The target was an ACT domain-containing protein from Nocardioides.

Target sequence: MTILRARAVDGNAMLTRLASVLGPFSIGHFEYVVGSGDDVLVVIGVRGDAWQARRVAAKVDRLIGVHDVVVEEAVDAAS

Starting nanobody, numbered sequentially along the chain: QVQLVESGGGLVQPGRSLRLSCAASGYDISDYYNAWYRQAPGKQRELVASIFIPGDTVYADSVKGRFTISRDNGKNTVYLQMNSLKPEDTAVYYCNVAFNDYWGQGTQVTVSS

All structures and changes in binding were predicted computationally, and none was confirmed by measurement.

## Variant 1

Valine was introduced in place of Pro54, a CDR2 residue that grazed target Glu31. Predicted affinity turned out higher, and this variant became the current lead. Val54 only brushed target His29 and Glu31, but binder Asp56 gained a hydrogen bond to His29, and binder Val58 reached target Ile3 and Ala74 while leaving Ala77. Removing the rigid proline may have let the loop resettle.

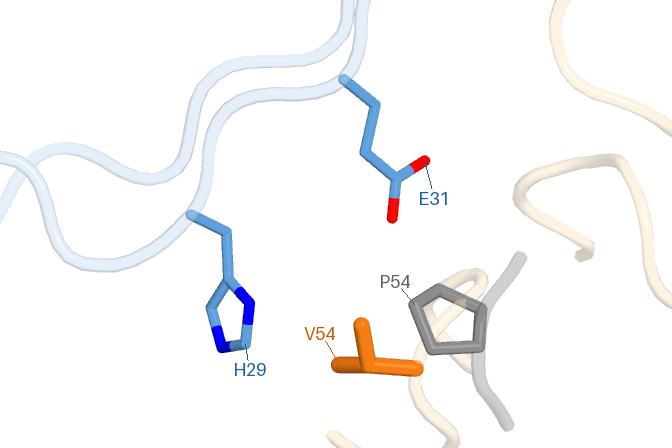
Valine (orange) in place of Pro54 (gray), with target His29 and Glu31 (blue). Here and below, any dashes link polar atoms that lie close in one sampled model; a bond that most other predictions lack is treated as absent in the text.

## Variant 2

Asparagine was tested in place of CDR2 Ile53, which lay against target Glu31 and hydrogen-bonded to it through the backbone. The nanobody was then predicted to bind more weakly. Asn53 kept both interactions, but the new contacts of binder Asp56 and Val58 disappeared, suggesting that isoleucine helped position the loop.

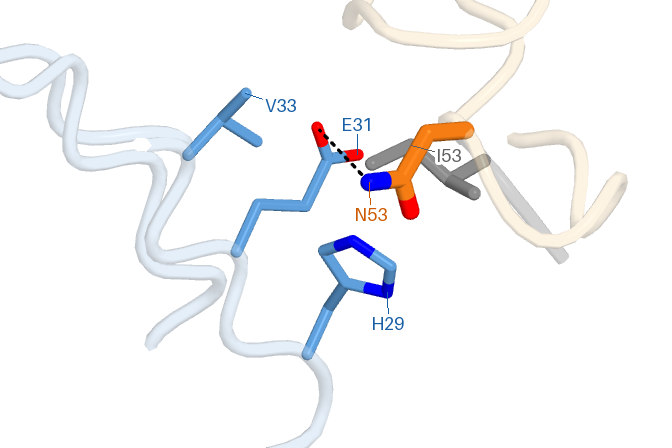
Asparagine in place of Ile53, with target His29, Glu31 and Val33.

## Variant 3

This variant combined arginine in place of Asp31 (CDR1), leucine in place of Val58 (CDR2) and glycine in place of Ala98 (CDR3). The original residues respectively grazed target Val33, contacted Ile3 and Ala74 through Asp76, and touched Leu41. The substitutions yielded a binder modelled to grip far less firmly than the current lead. No reliable complex emerged, and no single substitution could be blamed.

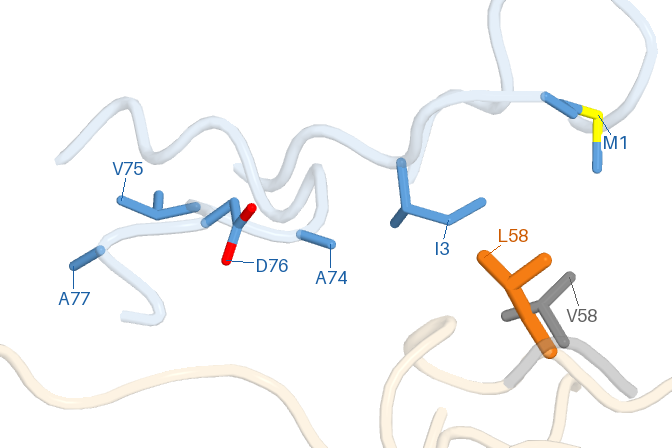
Leucine in place of Val58, with target Met1, Ile3 and Ala74 through Ala77.

## Variant 4

Glutamine was placed in CDR2 in place of Phe52, whose ring covered target Met1, Ile3, His29, Glu31 and Val43. The variant was expected to show much weaker binding than the current lead. Its position on the target was unresolved. A flexible, polar amide probably covered this partly hydrophobic strand surface poorly.

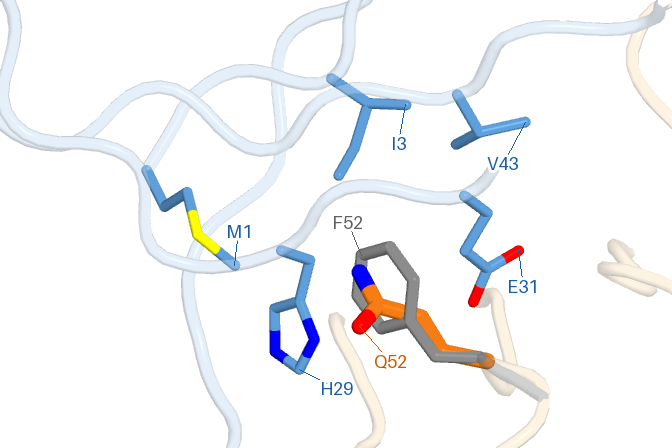
Glutamine in place of Phe52, overlaid on the earlier pose, with target Met1, Ile3, His29, Glu31 and Val43.

## Variant 5

Leucine in place of CDR1 Tyr32 accompanied glycine in place of Ala98 and tryptophan in place of Phe99 in CDR3. Tyr32 had touched target Val33, and the other two Leu41, with the Phe99 backbone also bonding to Arg7. Computed affinity rose, and all three were carried forward.

Leu32 still met Val33, the Gly98 backbone hydrogen-bonded to target Arg5, and Trp99 spread across target Arg7, Gly35, Asp39, Val40 and Leu41. The larger ring plausibly helped, although this variant alone could not apportion credit.

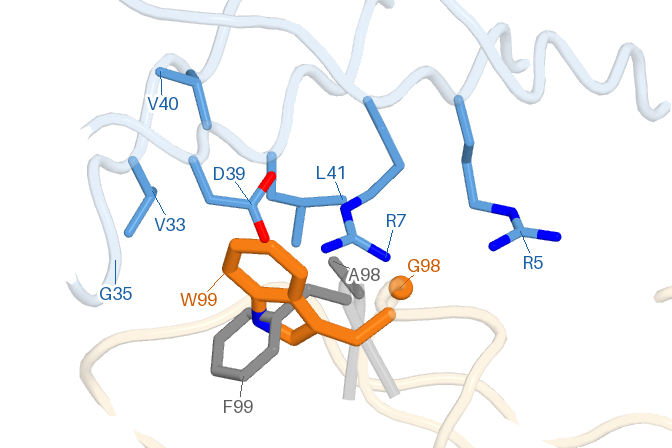
Tryptophan in place of Phe99 and glycine in place of Ala98, with target residues including Arg5, Arg7, Asp39 and Leu41.

## Variant 6

Phenylalanine was restored in place of Trp99, which spanned target Arg7, Gly35 and Asp39 through Leu41. Following this reversion, the nanobody was predicted to bind more weakly. Phe99 reached only Arg7 and Leu41, suggesting that the broader indole ring contributed in this background.

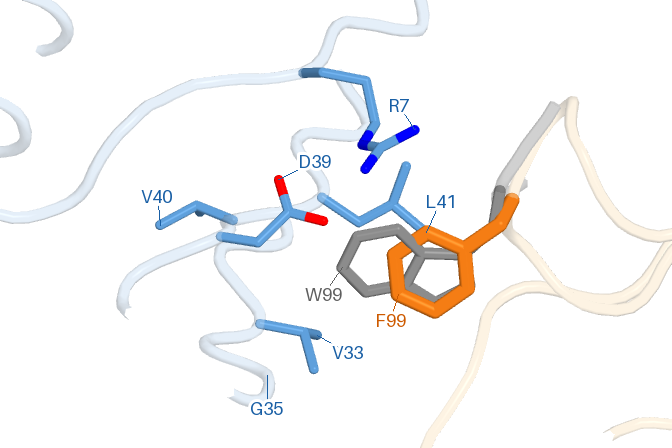
Phenylalanine in place of Trp99, with target residues including Arg7, Asp39 and Leu41.

## Variant 7

The substitutions were tryptophan in place of Thr57 (CDR2), serine in place of Trp99 and leucine in place of Asn100 (CDR3). Thr57 had paired backbones with target Ala77, Trp99 covered the patch around Leu41, and Asn100 hydrogen-bonded to Arg5. The resulting binder had a far looser computed grip than the current lead and no dependable pose. Losing both a ring and a polar partner for Arg5 may have contributed, but the effects were inseparable.

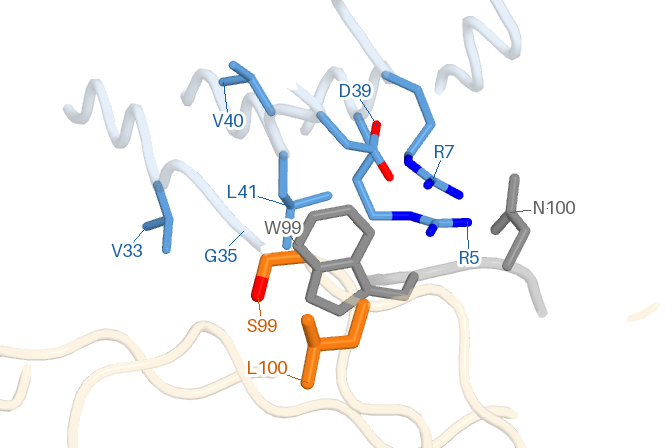
Serine in place of Trp99 and leucine in place of Asn100, overlaid on the earlier pose, with target residues including Arg5, Arg7 and Leu41.

## Variant 8

Tyrosine was tried in place of Trp99, over the target's Arg7, Gly35 and Asp39 through Leu41. Weaker binding than the current lead was expected. Like phenylalanine, tyrosine contacted only Arg7 and Leu41, so its hydroxyl apparently did not compensate for the smaller ring.

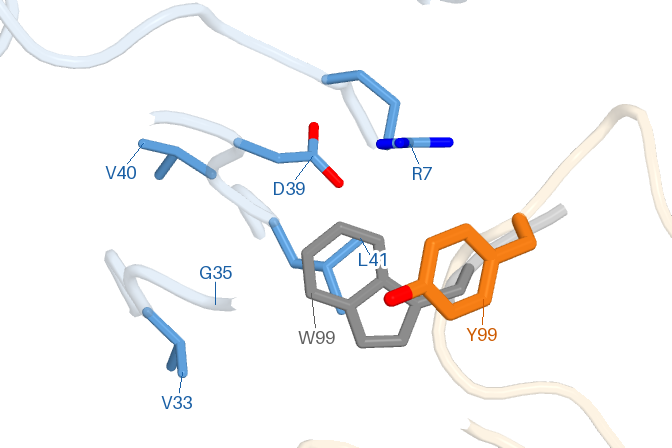
Tyrosine in place of Trp99, with target residues including Arg7, Asp39 and Leu41.

## Variant 9

Tryptophan was introduced in place of CDR2 Tyr59, which paired backbones with target Val75 and rested on Ala77. Predicted affinity turned out much higher, making this the current lead. Trp59 kept the pairing and lay along Val75, Asp76 and Ala77, while binder Lys64 exchanged a hydrogen bond to target Ser79 for one to the Ala77 backbone. The wider ring probably secured this C-terminal stretch more fully.

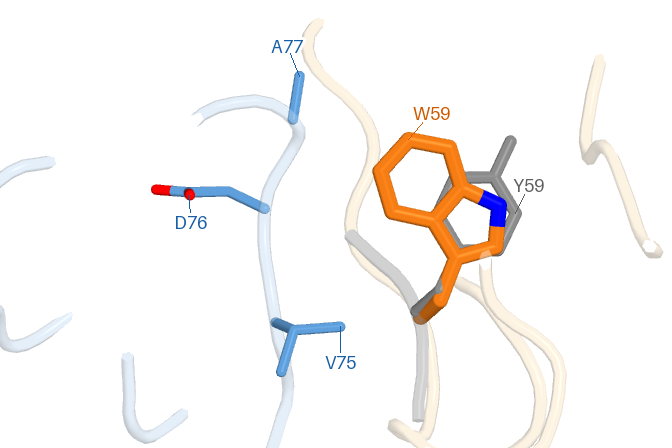
Tryptophan in place of Tyr59, with target Val75, Asp76 and Ala77.

## Variant 10

Arginine was tested in place of CDR1 Tyr33, which sat against target Ile3, Arg5 and Val43. The nanobody was then modelled to bind far more weakly, with no trustworthy placement. Arginine removed an aromatic face from the hydrophobic residues and may also have been repelled by Arg5.

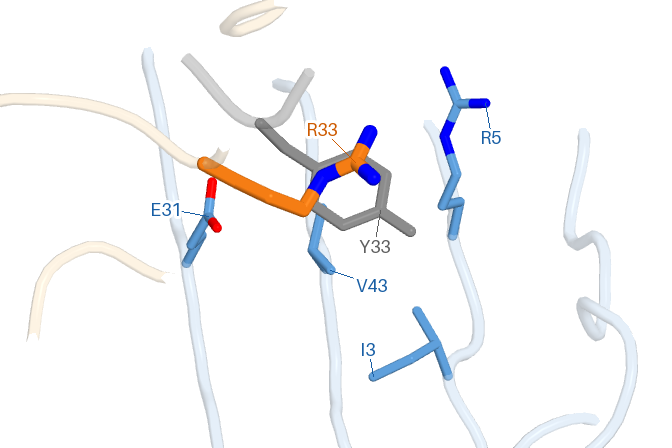
Arginine in place of Tyr33, with target Ile3, Arg5, Glu31 and Val43.

## Variant 11

Asparagine was used in place of CDR3 Asp101, which formed a salt bridge with target Arg7. This yielded a binder predicted to grip about as firmly as the current lead, which was retained. Asn101 made no persistent target contact, so the salt bridge apparently added little.

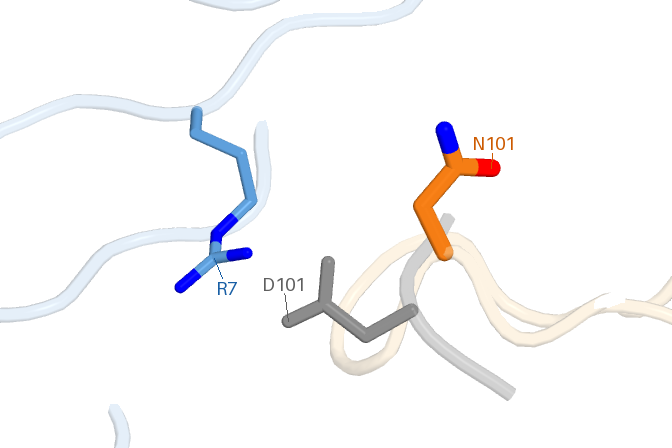
Asparagine in place of Asp101, with target Arg7.

## Variant 12

This variant carried asparagine in place of Val58, tyrosine in place of Trp59 and phenylalanine in place of Trp99. Val58 and Trp59 had together held target Ile3 and Ala74 through Ala77, while Trp99 touched Arg7, Asp39 and Leu41. Binding was expected to be far weaker than for the current lead, and the docking was uncertain. Undoing the favorable Trp59 substitution probably contributed, though its share was not isolated.

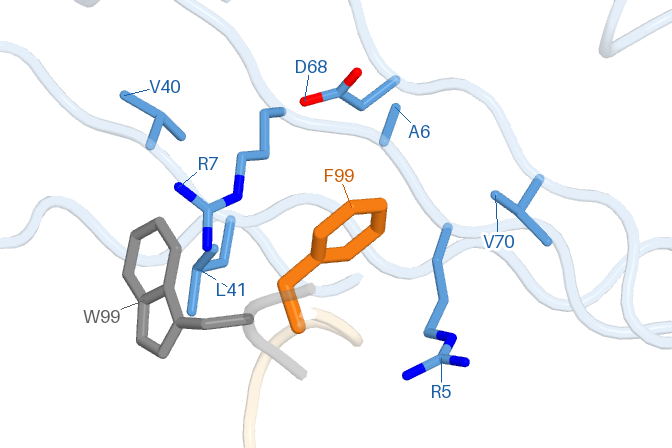
Phenylalanine in place of Trp99, with target residues including Arg5, Arg7, Leu41 and Val70.

## Variant 13

Tyrosine was placed in CDR3 in place of Val97, which only skimmed target Leu41. Computed affinity was essentially unchanged, and the substitution was not kept. Binder Gly98 regained a backbone hydrogen bond to target Arg5, but Tyr97 itself still only skimmed Leu41, suggesting that the extra bulk found little to engage.

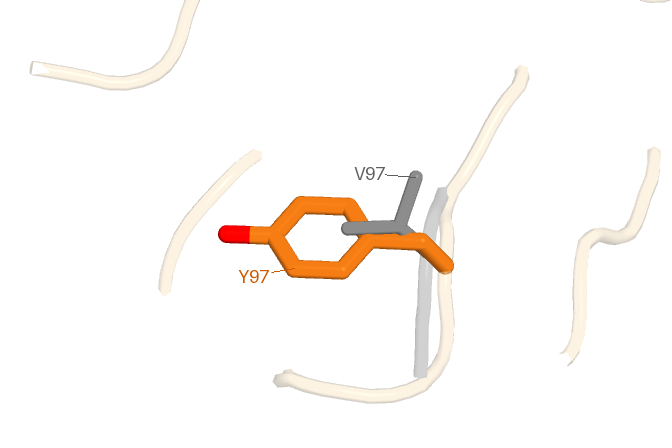
Tyrosine in place of Val97, with no target residue near enough to be drawn.

## Variant 14

Leucine was tried in place of Phe52, which contacted target Met1, Ile3, His29, Glu31 and Val43. Following this substitution, the nanobody was predicted to bind much more weakly and could not be placed reliably. Taken with the glutamine result, this suggested that the site needed a broad, flat ring rather than hydrophobicity alone.

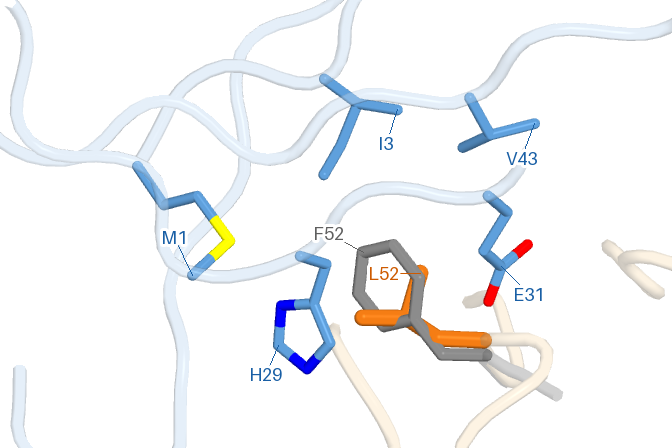
Leucine in place of Phe52, overlaid on the earlier pose, with target Met1, Ile3, His29, Glu31 and Val43.

## Variant 15

Leucine was tested in place of Tyr33, the residue lying over target Ile3, Arg5 and Val43. It yielded a binder modelled to grip far less firmly than the current lead, without a well-defined complex. Because neutral leucine fared poorly, as arginine had, loss of the tyrosine ring seemed a better shared explanation than charge.

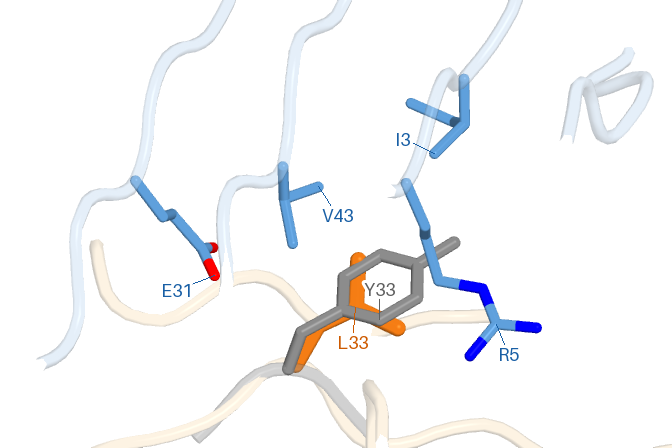
Leucine in place of Tyr33, with target Ile3, Arg5, Glu31 and Val43.

## Variant 16

CDR2 received serine in place of Ile53, aspartate in place of Val54 and tyrosine in place of Trp59. Ile53 had engaged target Glu31, Val54 brushed His29 and Glu31, and Trp59 lined Val75 through Ala77. Much weaker binding than the current lead was expected, and no credible pose was obtained. Repulsion between Asp54 and Glu31 was one possible cause, but each substitution removed a previously favored residue.

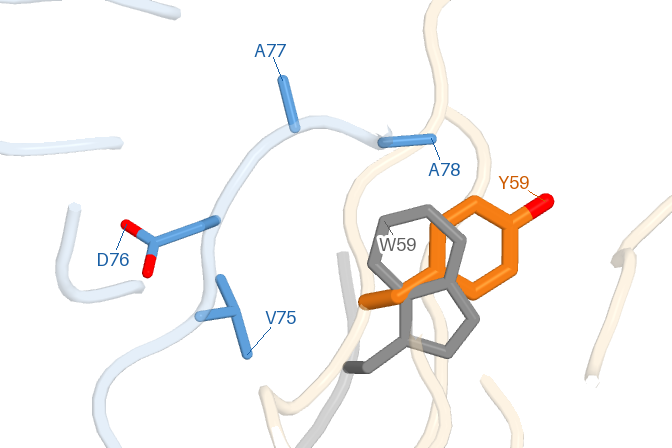
Tyrosine in place of Trp59, with target Val75 through Ala78.

## Variant 17

Phenylalanine in place of Tyr33 was combined with phenylalanine in place of Val58 and arginine in place of Gly98. The original residues respectively contacted target Ile3, Arg5 and Val43, met Ile3 and Ala74 through Asp76, and grazed Arg5 and Leu41. Predicted affinity turned out far lower, with the binding mode unresolved. Crowding at binder position 58 or repulsion from target Arg5 was conceivable, but neither was tested separately.

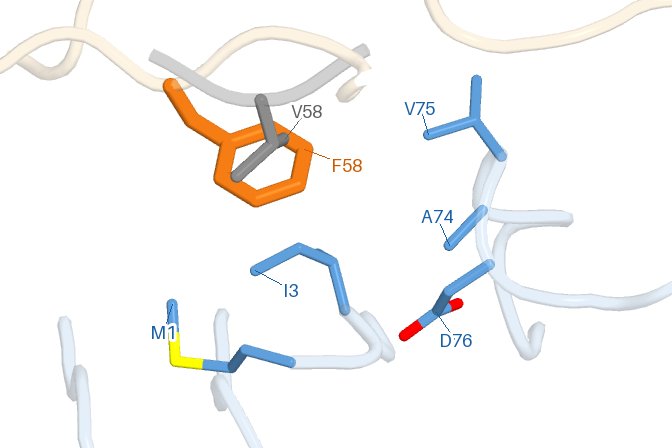
Phenylalanine in place of Val58, with target Met1, Ile3 and Ala74 through Asp76.

## Variant 18

Phenylalanine in place of Trp99 was revisited with Trp59 present, where Trp99 touched target Arg7, Asp39 and Leu41. The nanobody was predicted to bind about as strongly as before, and the current lead was retained. Phe99 contacted only Leu41. The contacts did not explain the difference from variant 6, although Trp59 may have made the larger ring less necessary.

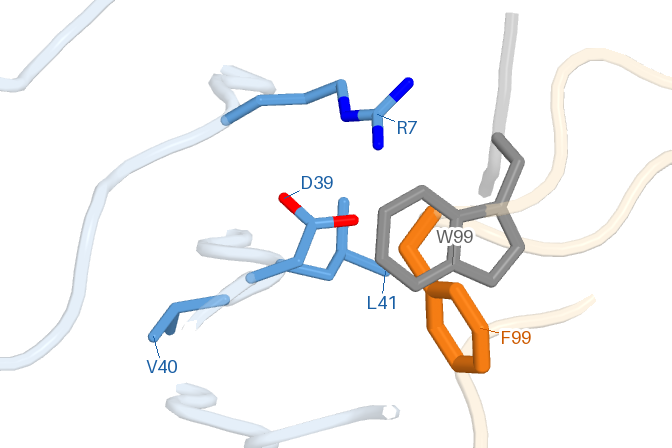
Phenylalanine in place of Trp99, with target Arg7, Asp39, Val40 and Leu41.

## Final design and target preferences

The best design was variant 9, predicted to bind far more strongly than the starting nanobody. It carried Leu32, Val54, Gly98, Trp59 and Trp99.

Final sequence: QVQLVESGGGLVQPGRSLRLSCAASGYDISDLYNAWYRQAPGKQRELVASIFIVGDTVWADSVKGRFTISRDNGKNTVYLQMNSLKPEDTAVYYCNVGWNDYWGQGTQVTVSS

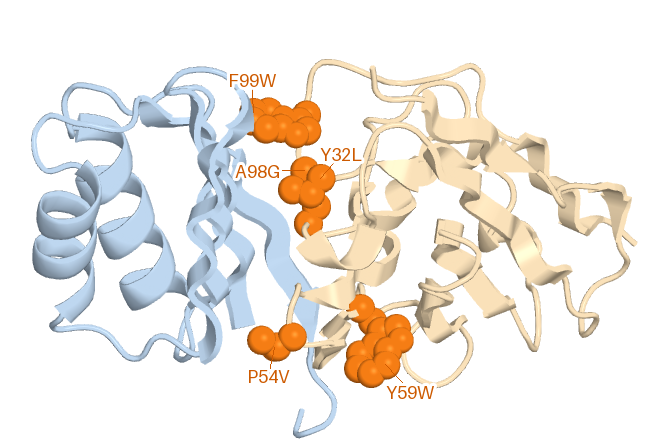
The final complex, with the target pale blue, the binder pale orange and side chains that differ from the start as orange spheres.

The predictions favored aromatic coverage of the target's strands, with binder Phe52 and Tyr33 over target Ile3, Val43 and their neighbors. They also favored binder Trp59 along target Val75 through Ala77, with its backbone pairing intact. Tryptophan at binder position 99, near target Arg7 and Leu41, was preferred to smaller rings before Trp59 was present, after which phenylalanine did about as well.

In CDR2, the models preferred Ile53 to asparagine and Val54 to proline. Val58 appeared worth keeping, although it was only replaced in combinations. Binder Tyr37 and Asn100 supplied hydrogen bonds to target Arg5 but were not tested individually, whereas the Asp101 salt bridge seemed dispensable and extra bulk at position 97 brought no gain. The substitutions most clearly disfavored were non-aromatic replacements of binder Tyr33 or Phe52, whether polar or hydrophobic.